User: A tyrosine sits in a loop at this site on mouse Polycomb group protein ASXL1, in its HTH HARE-type domain. How does my 72-residue minibinder meet it?

Target: RTWAEAARLVLENYSDAPMTPKQILQVIEAEGLKEMRSGTSPLACLNAMLHSNSRGGEGLFYKLPGRISLFTLKKD

Starting binder: MEELVERLMFWIRMLRRYGAEEADRLEREKRRAAAAGDEAAIERLADEAVRIMIRVKRREREERARRSGGSH

Predicted starting complex, target first:
């Protein structure tokens, strides 16, 4: 399971509310949605994925405007 | 601060819908933290709300599984 697939599952199942990368990671870890490898920062990986997949029209996620980095799923 | 408080209120509302007892305590603590301008406390409460929701959803899955094996 990829980081993107894990985050999508969290945002679909845990709320309609936007979540921070830290909150999304809390759920991923608690539910075992992604394997955690030693020697890497899961939060950094998740954060990088969310930002890269929230740009342009092809991204899976929407980053809300504001100081706080909040993400939700794009609406159709 | 206002964005943080709004997000925490959404989590509290969801916890209430799922019947979590902690929702009232979180709301009281949220009011105190917001009045004090304590953003770190608001963030801490939001993290706690997520942990509570995880526990609530697990409990509901387990209860649903028991009921599925229930009566004819």
């Amino acid at each position: 399971r990829t980081w993107a697939e894990a985050a999508r599952l969290v945002l679909e199942n845990y709320s309609d509310a936007p979540m921070t990368p830290k909150q999304i990671l809390q759920v991923i870890e608690a539910e075992g949605l992604k394997e955690m490898r030693s020697g890497t920062s899961p939060l950094a990986c998740l954060n990088a994925m969310l930002h890269s997949n929230s740009r342009g029209g092809e991204g899976l996620f929407y980053k809300l405007p504001g100081r706080i980095s909040l993400f939700t799923l794009k609406k159709d | 601060m206002e964005e943080l408080v709004e997000r925490l209120m959404f989590w509290i509302r969801m916890l209430r819908r799922y019947g979590a007892e902690e929702a009232d305590r979180l709301e009281r603590e949220k009011r105190r933290a917001a009045a004090a301008g304590d953003e770190a406390a608001i963030e801490r409460l939001a993290d706690e709300a997520v942990r509570i929701m995880i526990r609530v959803k697990r409990r509901e899955r387990e209860e649903r599984a028991r009921r599925s094996g229930g009566s004819h």

Reply: Every verdict on binding, like every structure here, is computed rather than measured. The tyrosine, target Y14, touches M53 and K57 of binder helix 3, whose R58 and R61 pair with target E31. Binder helix 1 lies along the target loops around A17 and I68.

User: What does F10Y/M14Y/A46N do?

Reply: Predicted binding is unchanged, so the starting design stays. The binder's new Y14 hydrogen-bonds to the backbone of target Y14, but binder K57 loses its backbone bond to target N13. Binder Y10 rests on target A17 and P18, while binder N46 only grazes the target.

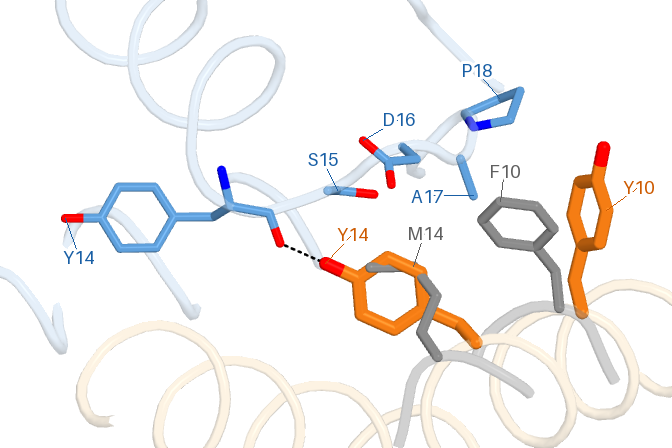
M14Y/F10Y beside target Y14 through P18, with old side chains gray, new ones orange and target residues blue. Here and below, any dashes link polar atoms that lie close in one sampled model; some don't hold up in repeat predictions, and the text doesn't count them.

User: And R7N/F10S?

Reply: Predicted binding is greatly improved, making this the best design so far. In helix 1, R7 simply lay against target L70. Asparagine keeps that contact and hydrogen-bonds to target Q23 and the P18 backbone. Binder S10 gives up most of phenylalanine's packing on target D16 and A17. The short amide plausibly suits this polar spot, though neither substitution is tested alone.

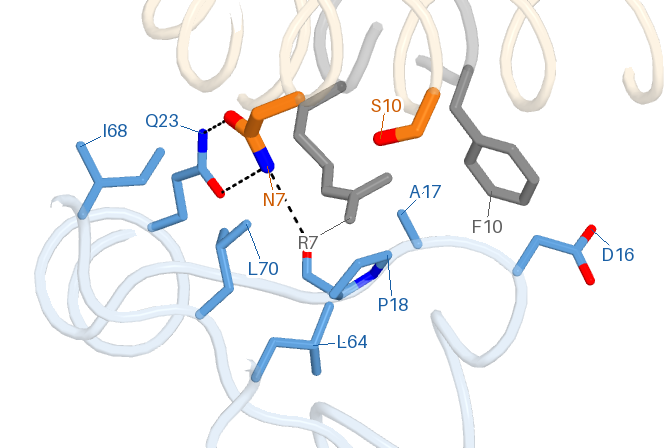
R7N/F10S near target D16, A17, P18, Q23 and L70.

User: Building on that, E3D/W11H?

Reply: This leaves predicted binding unchanged and is not kept. Binder D3 retains glutamate's hydrogen bonds to the backbone of target R67 and I68. Binder H11, like tryptophan, has a ring nitrogen and bonds to target Q23.

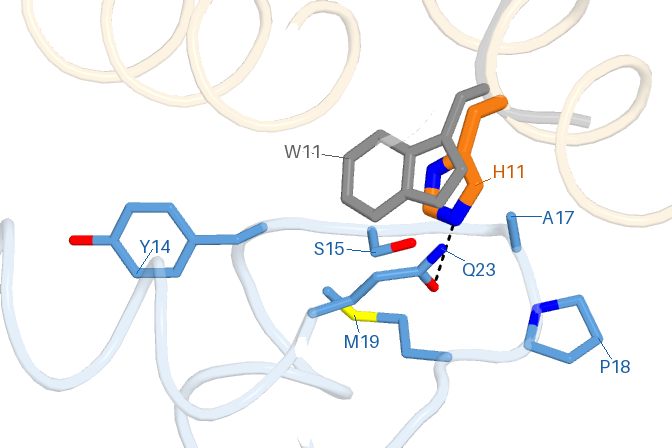
W11H beside target Y14, A17, M19 and Q23.

User: What about W11H/I54V?

Reply: Predicted binding holds level, so neither is adopted. Binder H11 adds a bond to the target P18 backbone. In helix 3, the smaller V54 still covers target V27, trading target A30 for Y14 and E31.

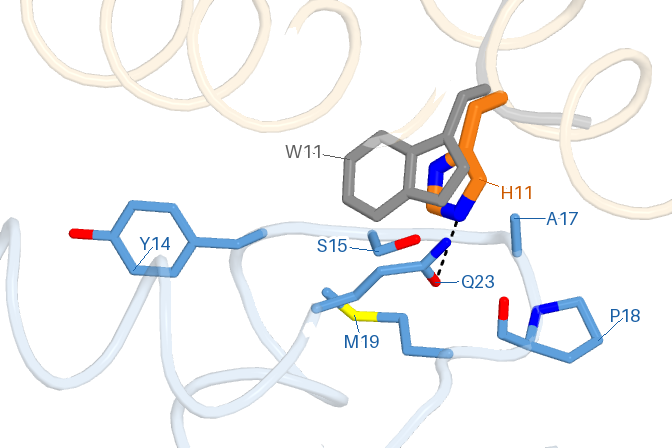
W11H with target A17, P18 and Q23.

User: E3D/W11H/K30M?

Reply: There is no real change in predicted binding, and the variant is set aside. Binder D3 and H11 preserve their predecessors' hydrogen bonds. Position 30, in binder helix 2, makes no lasting target contact as lysine or methionine.

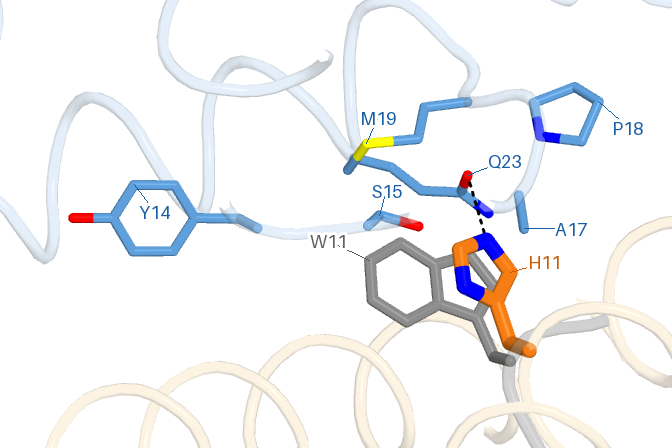
W11H near target A17, M19 and Q23.

User: How does E3D/W11H/D47T/I54V fare?

Reply: Predicted binding is unchanged, and nothing carries forward. Binder T47 exchanges aspartate's salt bridge to target K22 for packing and a backbone hydrogen bond with target Q26. Binder Y18 gains a bond to target D16, while binder M53 leaves target Y14. Gains and losses may cancel.

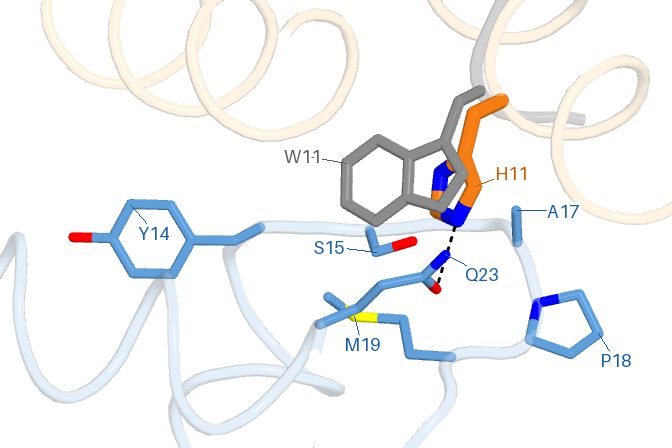
W11H alongside target Y14, M19 and Q23.

User: And M14D/R17K?

Reply: Predicted binding is reduced, so the pair is dropped. Binder K17 preserves arginine's salt bridge to target D16. Binder M14 lay against target Y14; aspartate instead hydrogen-bonds to that loop but brings negative charge near target D16. Repulsion and lost packing probably outweigh the new bonds.

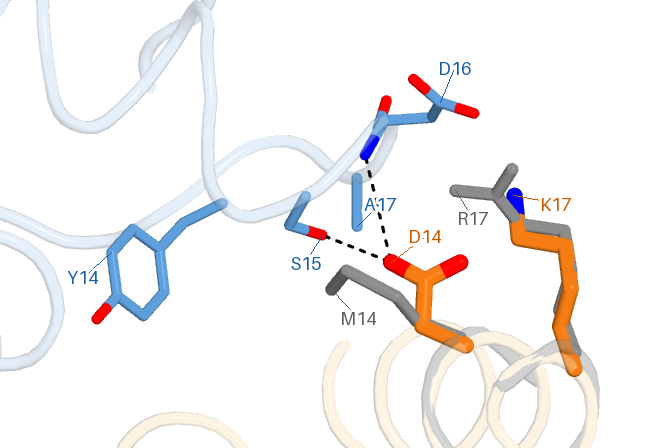
M14D/R17K with target Y14, S15, D16 and A17.

User: What happens with N7V/W11I/R17N/K57H?

Reply: Predicted binding is sharply reduced, and the variant is discarded. It has no reliable modelled placement, so its contacts are unknown. Valine and isoleucine cannot supply the side-chain hydrogen bonds that binder N7 and W11 made to target Q23, but any of the four substitutions could contribute.

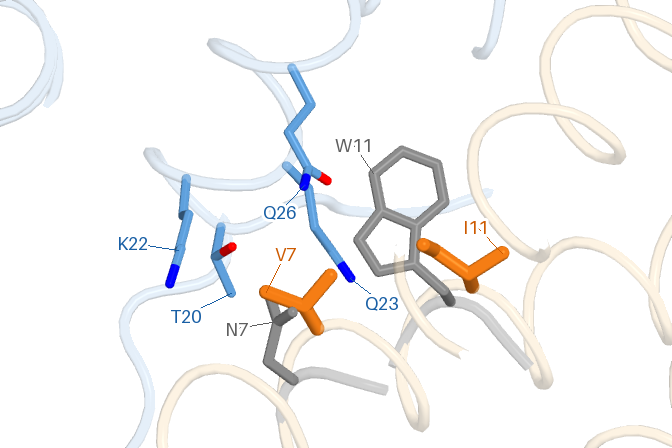
N7V/W11I near target T20, K22, Q23 and Q26, with the old binder overlaid on the new pose.

User: E3N/R17L?

Reply: This reduces predicted binding and is not kept. Binder N3 leaves the target R67 and I68 backbone for that of P65, and binder L17 cannot form the salt bridge to target D16. Binder W11 also loses target Q23. Either missing charge could matter.

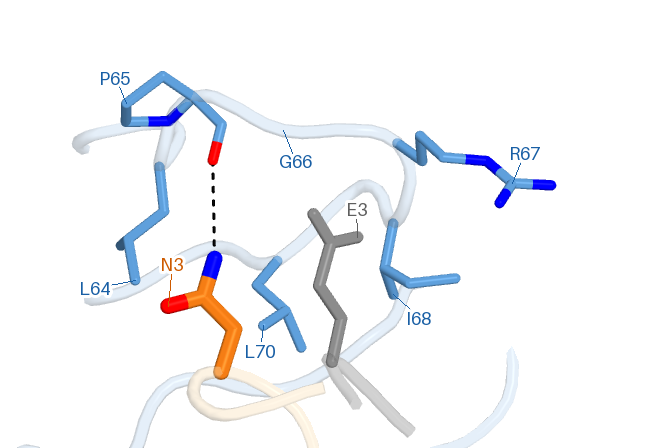
E3N beside target P65, R67, I68 and L70.

User: What about M1W/E3I?

Reply: Predicted binding is reduced, so both are left behind. Binder W1 finds no stable partner. Binder I3 touches target L70 but loses the backbone bonds to target R67 and I68, suggesting that this loop prefers a hydrogen-bond acceptor. Binder R58 also loses its salt bridge to target E31.

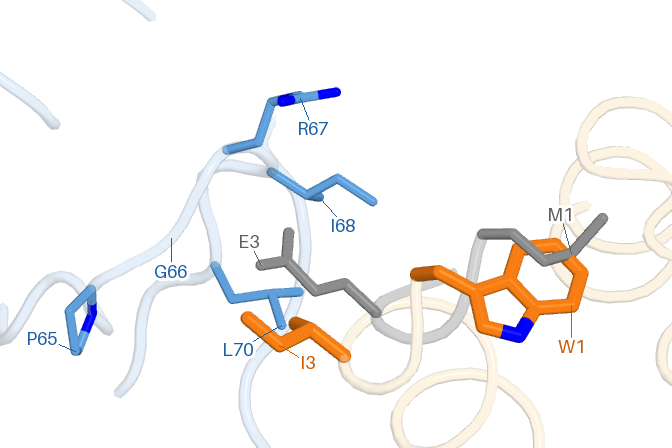
E3I/M1W near target R67, I68 and L70.

User: And E3H/R51Q/M53E/I54F?

Reply: A large reduction in predicted binding rules it out. The binder shifts: its H3 moves to target L64 and P65, and its N7 and W11 both lose their bonds to target Q23. In helix 3, E53 sets a charge against target Y14, and bulky F54 meets target Q26 and V27. No single cause can be separated.

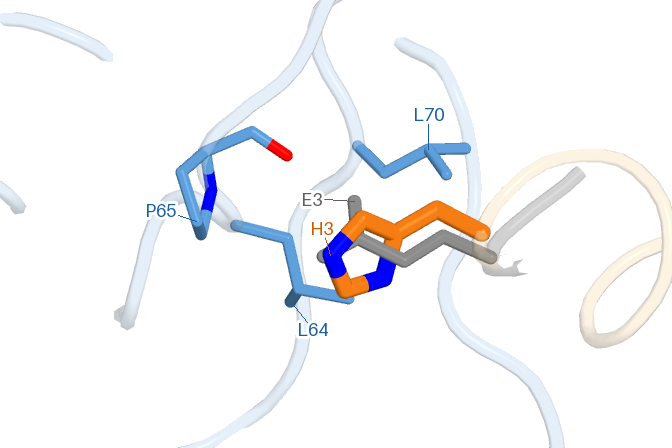
E3H with target L64, P65 and L70, the old binder overlaid on the new pose.

User: How about W11H/R51A/I54V?

Reply: Predicted binding stays the same, as does the best design so far. Binder position 51 only brushes target Q26 either way. Binder H11 gains the backbone bond to target P18, while binder R17 loses its salt bridge to target D16, so that bridge appears dispensable here.

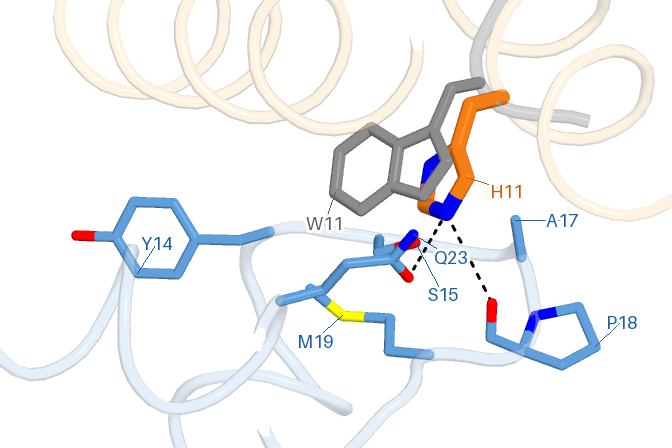
W11H beside target A17, P18 and Q23.

User: E3D/S10T/K57A?

Reply: Predicted binding is unchanged, and these are not retained. Binder D3 adds a salt bridge to target R67, and binder T10 settles against target A17. Binder A57 still touches target Y14 but lacks lysine's bond to the target N13 backbone.

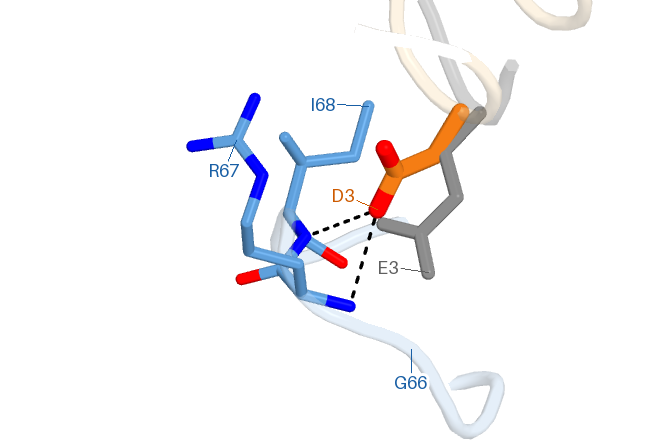
E3D with target G66, R67 and I68.

User: What does L4K/W11H/D47T/R64A do?

Reply: Predicted binding is slightly improved, and this becomes the best design so far. Binder K4 leans on target I68 as leucine did. Binder H11 bonds to target Q23 and the P18 backbone while touching target Y14, A17 and M19. Binder T47 swaps the target K22 salt bridge for a backbone bond to target Q26, and binder position 64 has no regular contact. W11H and D47T also appear in neutral variants, so the source of the gain is unclear.

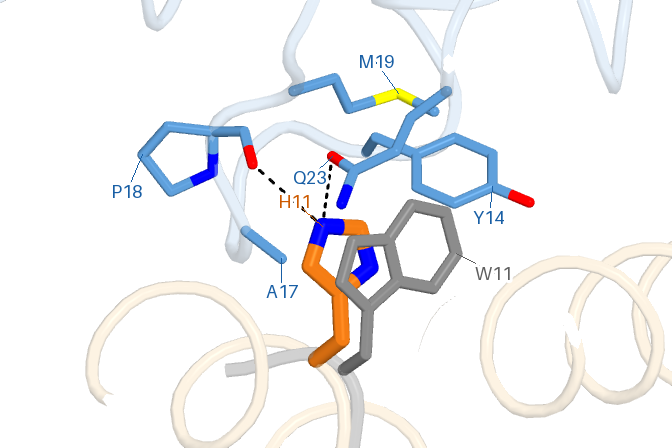
W11H among target Y14, A17, P18, M19 and Q23.

User: From there, E3D/H11W/T47P?

Reply: A slight improvement in predicted binding carries all three forward. The restored binder W11 gives up the bond to target P18 but now packs against target Q23 as well as bonding to it. Binder P47 keeps the backbone bond to target Q26, and binder D3 keeps the one to target R67 while losing that to I68. These contacts do not clearly explain the gain.

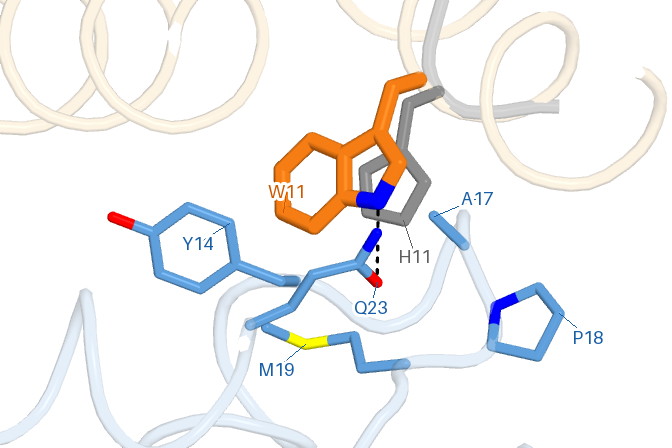
H11W among target Y14, A17, P18, M19 and Q23.

User: And N7Q/W11Y/V50K?

Reply: Predicted binding is greatly reduced, and the variant is dropped. No dependable bound arrangement emerges. Glutamine may be too long for the bonds of binder N7, tyrosine moves the ring's hydrogen-bond donor, and lysine adds charge where binder V50 rested on target Q23 and Q26. Each is only a possible cause.

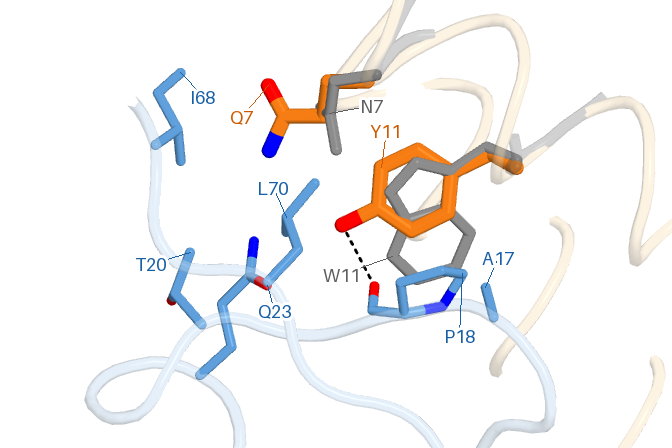
W11Y/N7Q near target P18, Q23 and L70, with the old binder overlaid on the new pose.

User: Which design is best overall?

Reply: The one carrying E3D/L4K/R7N/F10S/D47P/R64A. Its predicted binding is greatly improved over the start, with moderate confidence in the modelled interface.

Final binder: MEDKVENLMSWIRMLRRYGAEEADRLEREKRRAAAAGDEAAIERLAPEAVRIMIRVKRREREEAARRSGGSH

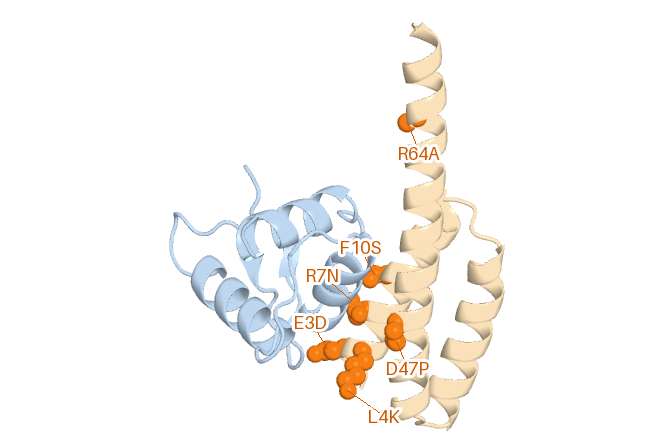
The final complex, with the target pale blue, the binder pale orange and side chains that differ from the start as orange spheres.

User: What does this target want from a binder?

Reply: On binder helix 1, the predictions favor asparagine at 7, bonding to target P18 and Q23, together with a small residue at 10. They favor tryptophan or histidine at 11 to reach target Q23, and glutamate or aspartate at 3 for the backbone around target R67. Binder M14 and R17 cover target Y14 and D16.

On helix 3, the favored designs keep moderately sized hydrophobic residues at 50, 53 and 54 against target Q23, Y14 and V27, with arginines at 58 and 61 near target E31. Binder positions 47, 51 and 57 tolerate some change.

The predictions argue against losing the acid at binder position 3 or placing one at 14, beside target D16. They also disfavor replacing binder N7 and W11 together, or adding charge or bulk to the hydrophobic patch of helix 3, though all these warnings come from combined substitutions.